# Shaping a minibinder for a GNAT acetyltransferase

A phenylalanine near the end of a helix is the landmark of this site on a GNAT family acetyltransferase from Bacillales. The site also takes in leucines along that helix, neighbouring strands and charged loop residues.

Target sequence: MITINQVTDPQEIELLFEAYRAFYDQVPTEAARQFLHDRITQGESVALVMKDSGMPIGFVQLYPVFSSLQCQKAFILNDMYMTAAYRNKGLGEQLLQEVFRFAKAQGACYVTLETMPTNAPAKALYKKVGMVADMMQHYTKTL

The starting design is a helical minibinder of 63 residues: MSEEIERLADELAEEYERRYGIPRERFEKFKKIVLSLGDDRKGVKRFFKFYADSIRERQERRQ

The two are predicted to dock like this:
Amino acid sequence: MITINQVTDPQEIELLFEAYRAFYDQVPTEAARQFLHDRITQGESVALVMKDSGMPIGFVQLYPVFSSLQCQKAFILNDMYMTAAYRNKGLGEQLLQEVFRFAKAQGACYVTLETMPTNAPAKALYKKVGMVADMMQHYTKTL
Amino acid sequence: MSEEIERLADELAEEYERRYGIPRERFEKFKKIVLSLGDDRKGVKRFFKFYADSIRERQERRQ
């Protein structure tokens, strides 16, 4: 039985979060555990966890932002992870649809994300669920 | 009980190193988190697999 719920206890996704970070060559640290805990418990992020019969198999983490032109909330979908064994089963689509439902219920006017231009599987999924690529330039200053 | 779970975690790390070449060091801090959360044997096996699969996937993409 597949369920998707908002994470209220960060421990629900600690192991998935570290599996996600491992894909990017990160090792578990106390700082990473504290980071996840603080973001969720202080209301600075909203995480959803997908479970198969109570077992966490995937998650998303959303960061609230605001649209000054719409005068409404919005979300950045910052992290999305599904364990390898559960990929290509329509579960990524199901998770994204729940993100959109949740965000709309929270009064958000959009959900936005970034992906590498070369990530064809991700782009196909996002297009399938109704997301549209935009043309905005990103500028970054390292501090 | 917790000794049994720790032994299982060590055995899994050993198996993943032997089978896939994942350095044992990659599992040491992950093991500590798993043990602190109190998962049963089934959960430990599954999360170690999830973690190892993520490392393997990254390694394959680099090549």
């Amino acid at each position: 039985m597949i369920t998707i719920n908002q994470v209220t206890d960060p421990q629900e996704i600690e192991l998935l979060f570290e599996a996600y970070r491992a894909f990017y060559d990160q090792v578990p640290t106390e700082a990473a555990r504290q980071f996840l805990h603080d973001r969720i418990t202080q209301g600075e992020s909203v995480a959803l966890v997908m479970k198969d019969s109570g077992m966490p198999i995937g998650f998303v983490q959303l960061y609230p932002v605001f649209s000054s032109l719409q005068c409404q909330k919005a979300f950045i979908l910052n992290d999305m992870y599904m364990t390898a064994a559960y990929r290509n089963k329509g579960l990524g689509e199901q998770l994204l649809q729940e993100v959109f439902r949740f965000a709309k219920a929270q009064g958000a006017c959009y959900v936005t994300l970034e992906t590498m231009p070369t990530n064809a599987p991700a782009k196909a999924l996002y297009k399938k669920v109704g997301m549209v690529a935009d043309m905005m330039q990103h500028y970054t200053k390292t501090l | 009980m917790s000794e049994e779970i720790e032994r299982l975690a060590d055995e899994l790390a050993e198996e993943y190193e032997r089978r896939y070449g994942i350095p044992r060091e990659r599992f040491e801090k992950f093991k500590k988190i798993v043990l602190s959360l109190g998962d049963d044997r089934k959960g430990v096996k599954r999360f170690f697999k999830f973690y190892a699969d993520s490392i393997r996937e990254r390694q394959e993409r680099r090549q």

All structures and binding effects described here are computed, and none has been measured. Each variant is built on the best design so far, called the working design, and compared with it.

## 1. What does I33E + R46A do?

Binder Ile33, in helix 2, rests against target Leu15 and Arg33, while binder Arg46, in helix 3, touches target Met55. Predicted affinity falls. The variant has no reliable pose. A charge beside Leu15 may be costly, but the mutations' effects cannot be separated.

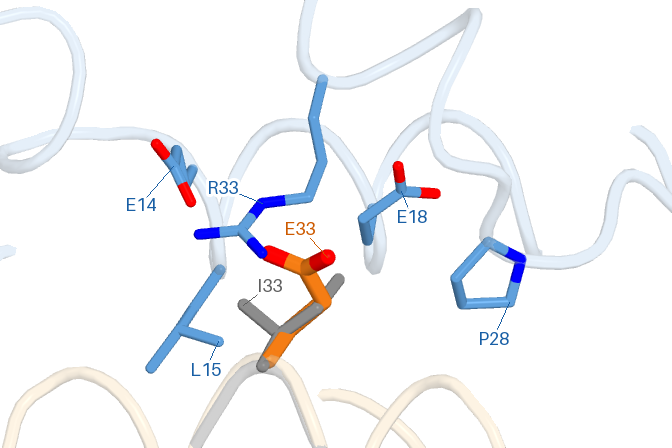
I33E is overlaid on the earlier pose, with the old side chain gray, the new one orange and target residues, including Leu15 and Arg33, blue. In every panel, a dashed line is a polar contact in that particular model; the text counts only contacts that most of the models share.

## 2. How does K29Y compare?

Lys29, in binder helix 2, leans on the target's loop residue Pro28. The variant scores below the working design. Its placement is uncertain, though a rigid ring may fit this edge less easily than flexible lysine.

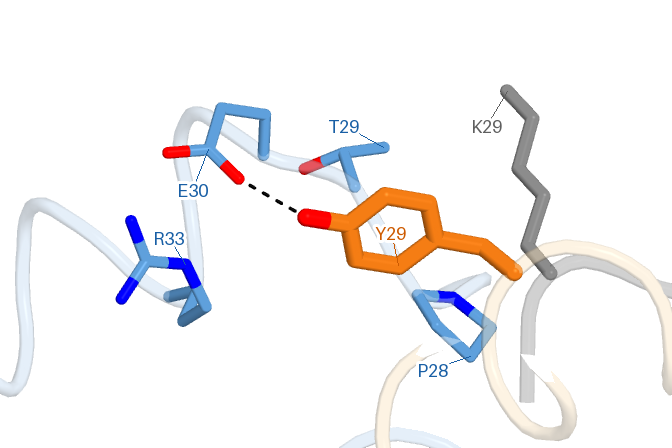
K29Y is shown near target Pro28, Thr29, Glu30 and Arg33.

## 3. What follows from R46V + E57W?

In binder helix 3, Arg46 meets target Met55, and Glu57 touches target Phe23 and forms a salt bridge with Arg87. Predicted affinity decreases. No dependable pose emerges. Losing the salt bridge is a plausible cause, but valine could contribute too.

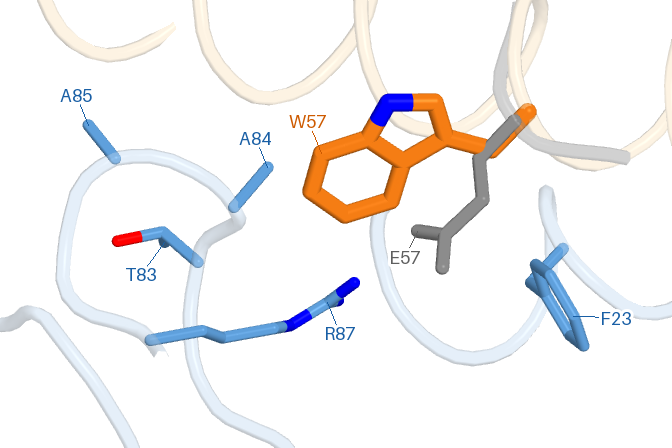
E57W is overlaid on the earlier pose near target Phe23, Ala84 and Arg87.

## 4. What is the effect of F47Q?

Phe47, in binder helix 3, nestles among target Leu15, Leu16 and Pro56. The variant is expected to be a weaker binder. Its contacts are unresolved, but a polar amide probably suits this greasy patch poorly.

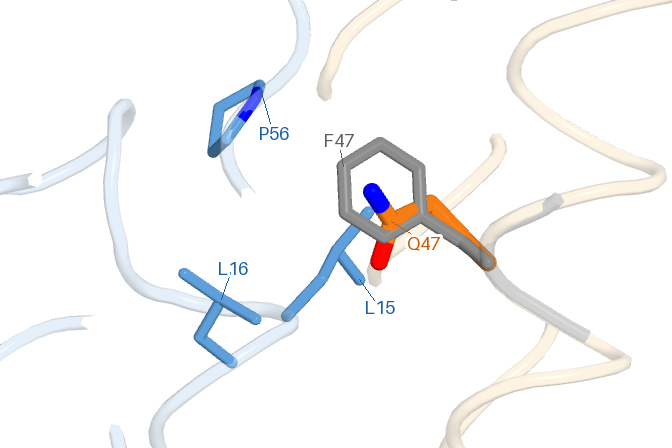
F47Q appears with target Leu15, Leu16 and Pro56.

## 5. How does F47N fare?

Asparagine now replaces the same binder ring beside target Leu15, Leu16 and Pro56. Predicted affinity falls. The binder cannot be placed reliably, and this short polar side chain likely leaves the patch uncovered.

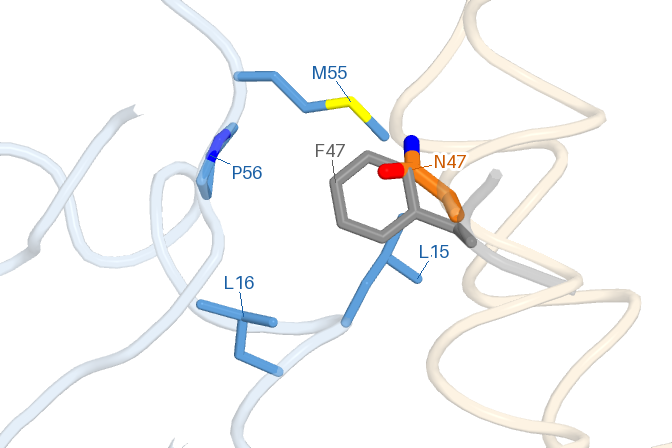
F47N is overlaid on the earlier pose near target Leu15, Leu16, Met55 and Pro56.

## 6. What happens with S54F?

Ser54, in binder helix 3, sits against target Ala19 and hydrogen bonds to its backbone. This variant scores below the working design. Its pose is uncertain, but phenylalanine lacks serine's hydroxyl and probably crowds the target helix.

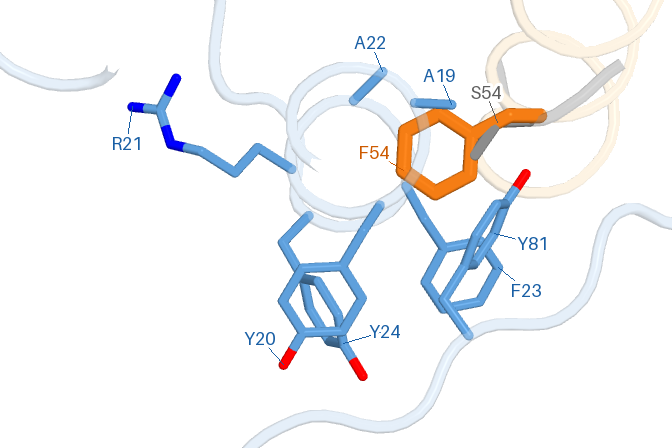
S54F is overlaid on the earlier pose near target Ala19, Ala22, Phe23 and Tyr81.

## 7. What does S54F + R58M do?

Binder Ser54 bonds to target Ala19, and binder Arg58, a turn further along, touches target Phe23 and pairs with Asp25. Predicted affinity decreases. There is no trustworthy pose. S54F, unfavorable alone, may be explanation enough, leaving methionine's effect unknown.

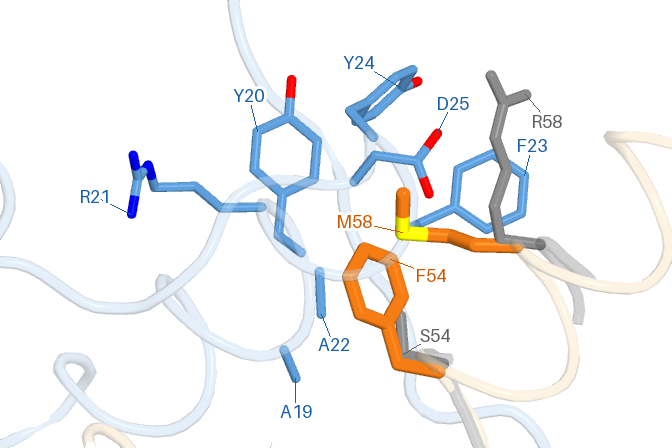
S54F + R58M is overlaid on the earlier pose near target Ala19, Phe23 and Asp25.

## 8. How does R46K compare?

Binder Arg46 lies against target Met55, and lysine preserves its charge. A weaker binder is expected. With no settled pose, one can only infer that arginine's broad, flat end offers packing that lysine lacks.

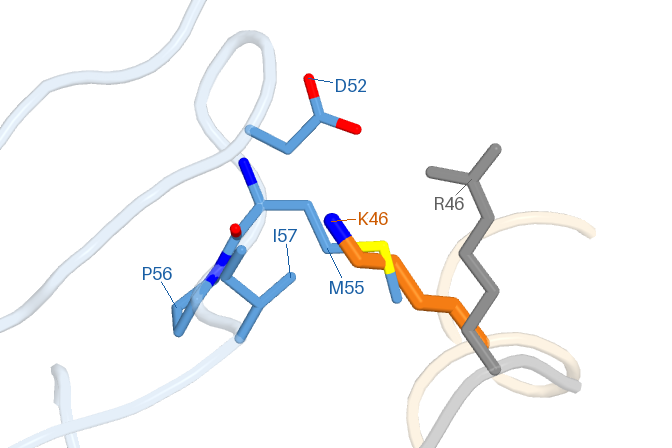
R46K is overlaid on the earlier pose near target Asp52, Met55 and Ile57.

## 9. What follows from E57K?

This mutation reverses the charge of binder Glu57, which contacts target Phe23 and Arg87. Predicted affinity falls. The new geometry is unclear, but attraction to Arg87 probably turns into repulsion.

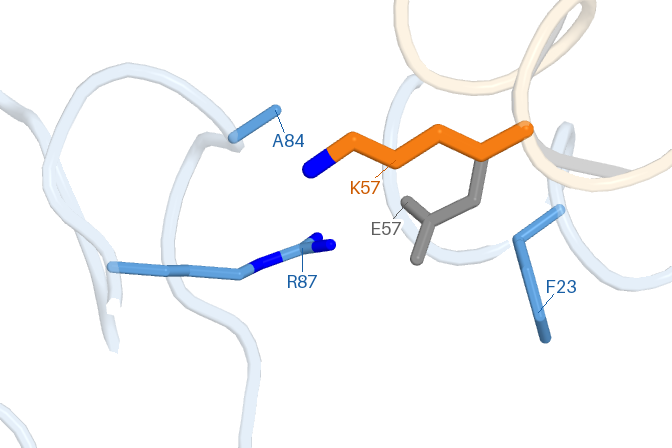
E57K is overlaid on the earlier pose near target Phe23, Ala84 and Arg87.

## 10. What is the effect of F47K?

Lysine replaces binder Phe47 against target Leu15, Leu16 and Pro56. The result scores below the working design. No firm pose is found, and burying an unpaired charge among nonpolar residues is likely expensive.

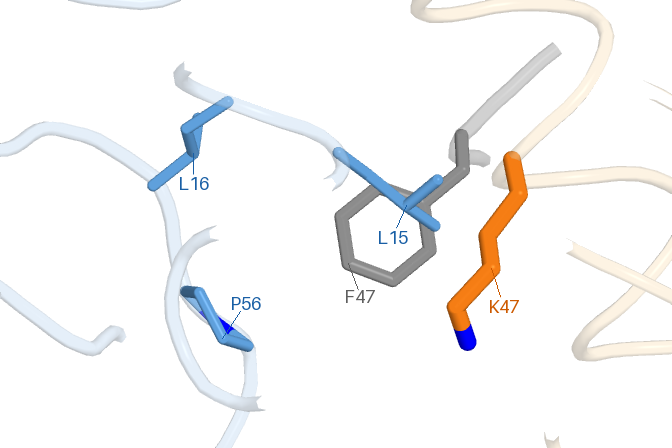
F47K appears with target Leu15, Leu16 and Pro56.

## 11. How does R26F fare?

Arg26, in binder helix 2, only grazes target Ala22, Gln26 and Val27. Predicted affinity decreases, so the starting sequence remains the working design. The variant's placement is unreliable, and such faint original contacts do not explain the result.

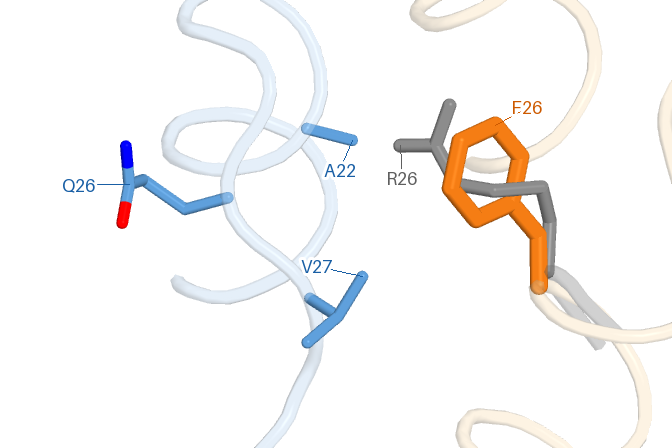
R26F is overlaid on the earlier pose near target Ala22, Gln26 and Val27.

## 12. What happens with R58A?

Binder Arg58 lies against target Phe23 and forms a salt bridge with Asp25. Predicted affinity rises, and this variant becomes the working design.

Ala58 gives up the bridge but still touches Phe23. Binder Ser54 gains packing against target Ala22 and Phe23, and binder Arg61 hydrogen bonds to the Phe23 backbone, while binder Phe50 loses target Met55. The smaller side chain may let helix 3 settle closer around Phe23.

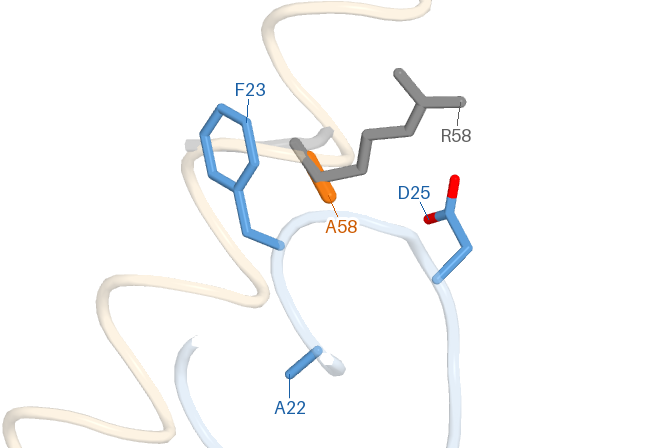
R58A is shown beside target Ala22, Phe23 and Asp25.

## 13. What does R46F do?

An aromatic ring replaces binder Arg46, whose partner is target Met55. Predicted affinity increases sharply, and the mutation is carried forward.

Phe46 keeps Met55 and reaches target Tyr86, while binder Phe50 gains contact with target Leu15, Leu16 and Ala19. Lysine here is unfavorable, as are the paired variants containing alanine or valine, which suggests that this surface prefers a large, flat, nonpolar group.

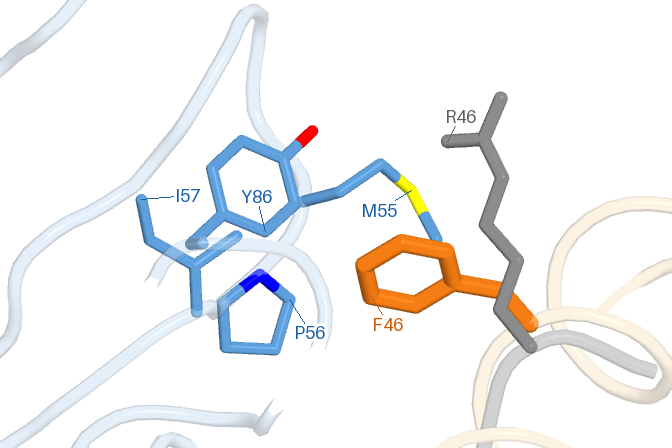
R46F appears with target Met55, Pro56, Ile57 and Tyr86.

## 14. How does F47N fare in this background?

In the current working design, binder Phe47 touches target Leu15, Met55 and Pro56. The variant scores far below it, so phenylalanine stays.

Asn47 retains only Leu15. Binder Phe46 gains target Ile57 and binder Phe50 makes a backbone hydrogen bond to target Tyr81, but binder Ser54 loses a hydrogen bond to the backbone of target Phe23. The gains apparently cannot replace the ring's hydrophobic packing.

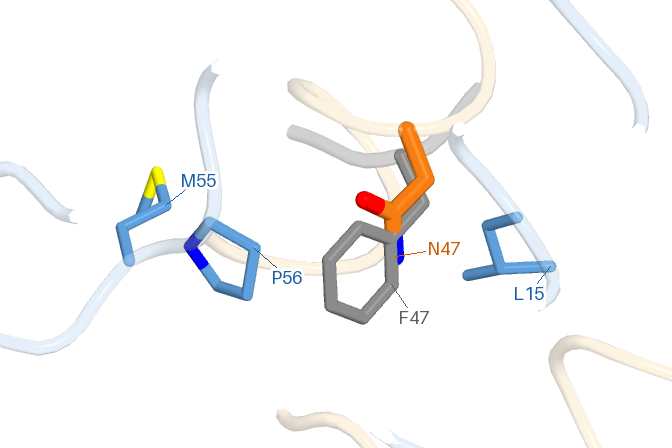
F47N is shown among target Leu15, Met55 and Pro56.

## 15. What follows from R62W?

Arg62, at the end of binder helix 3, forms a salt bridge with target Asp25. Predicted affinity falls, and arginine is retained.

Trp62 finds no lasting partner, and binder Arg61 loses its hydrogen bond to the backbone of target Phe23. The charge pair probably helps tether this end of the helix.

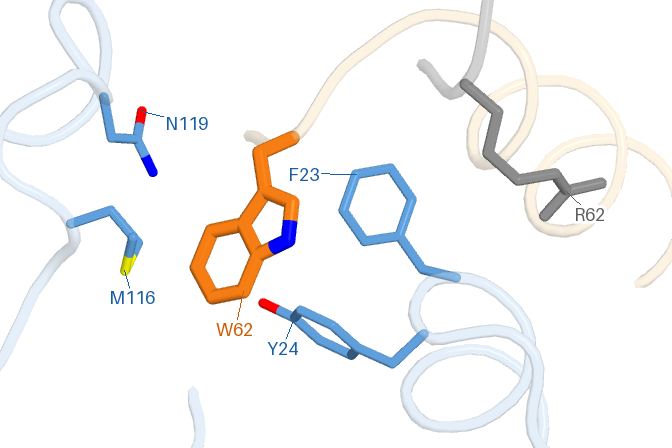
R62W is shown with the old binder overlaid on the new pose, near target Phe23, Tyr24, Met116 and Asn119.

## 16. What is the effect of S36R?

Ser36, in binder helix 2, now only brushes target Arg33. The variant is expected to be a stronger binder and becomes the working design.

Arg36 forms a salt bridge with target Glu14, and binder Ile33 shifts its packing from target Arg33 to Glu14. The new pairing seems to outweigh the cost of a positive charge near Arg33.

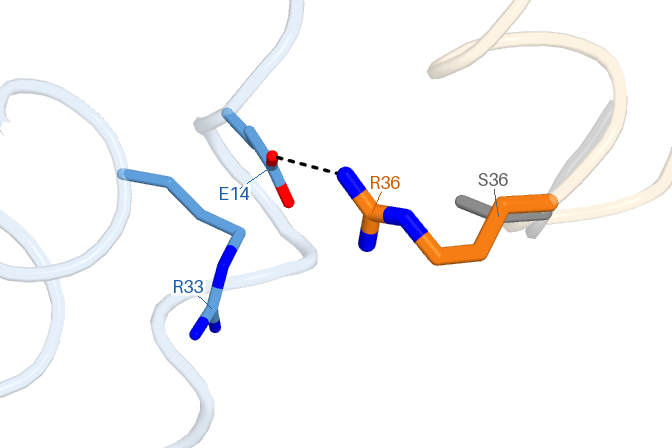
S36R appears with target Glu14 and Arg33.

## 17. How does D39V + F50A compare?

Binder Asp39 sits in a loop with no steady target contact, while Phe50, in helix 3, touches target Leu15, Leu16, Ala19 and Thr83. Predicted affinity rises, and both mutations are kept.

Val39 just reaches Leu15, and Ala50 keeps only Thr83. Binder Lys42 gains target Met55 and binder Phe46 gains target Ile57 and Thr83, while binder Tyr51 loses target Ala19. Less bulk may let helix 3 approach the strands, or removing the loop's charge may help; neither mutation is tested alone.

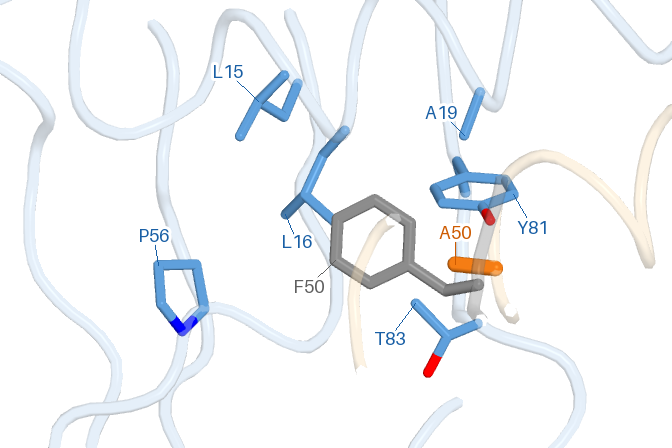
F50A is shown near target Leu15, Leu16, Ala19 and Thr83.

## What this target wants from a binder

The best design overall carries S36R + D39V + R46F + F50A + R58A. Its modelled interface is confident, and its predicted affinity is far above that of the start.

Final sequence: MSEEIERLADELAEEYERRYGIPRERFEKFKKIVLRLGVDRKGVKFFFKAYADSIREAQERRQ

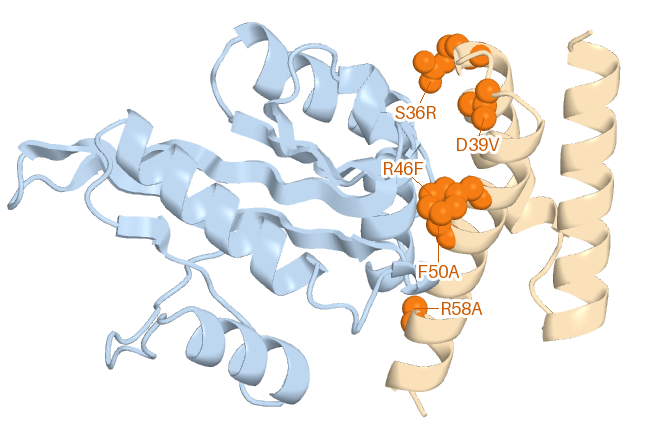
The final complex shows the target in pale blue and the binder in pale orange, with side chains that differ from the start as orange spheres.

The predictions favor a hydrophobic center with aromatic rings at binder positions 46 and 47. Phe46 covers target Met55, Ile57, Thr83 and Tyr86, while Phe47 joins target Leu15 and Leu16 to Met55 and Pro56. From helix 2, binder Phe30, Ile33, Val34 and Leu37 also gather around Leu15.

Further along helix 3, they favor small side chains: Ser54 bonding to the backbone of target Ala19, Ala58 against target Phe23 and, at least together with Val39, Ala50. At the edges they favor complementary charges, pairing binder Arg36 with target Glu14, binder Glu57 with target Arg87, and binder Arg61 and Arg62 with target Asp25.

On the binder, the predictions argue against polar or charged residues at 47, lysine at 46 or 57, and the aromatic replacements tried at 26, 29, 54 and 62.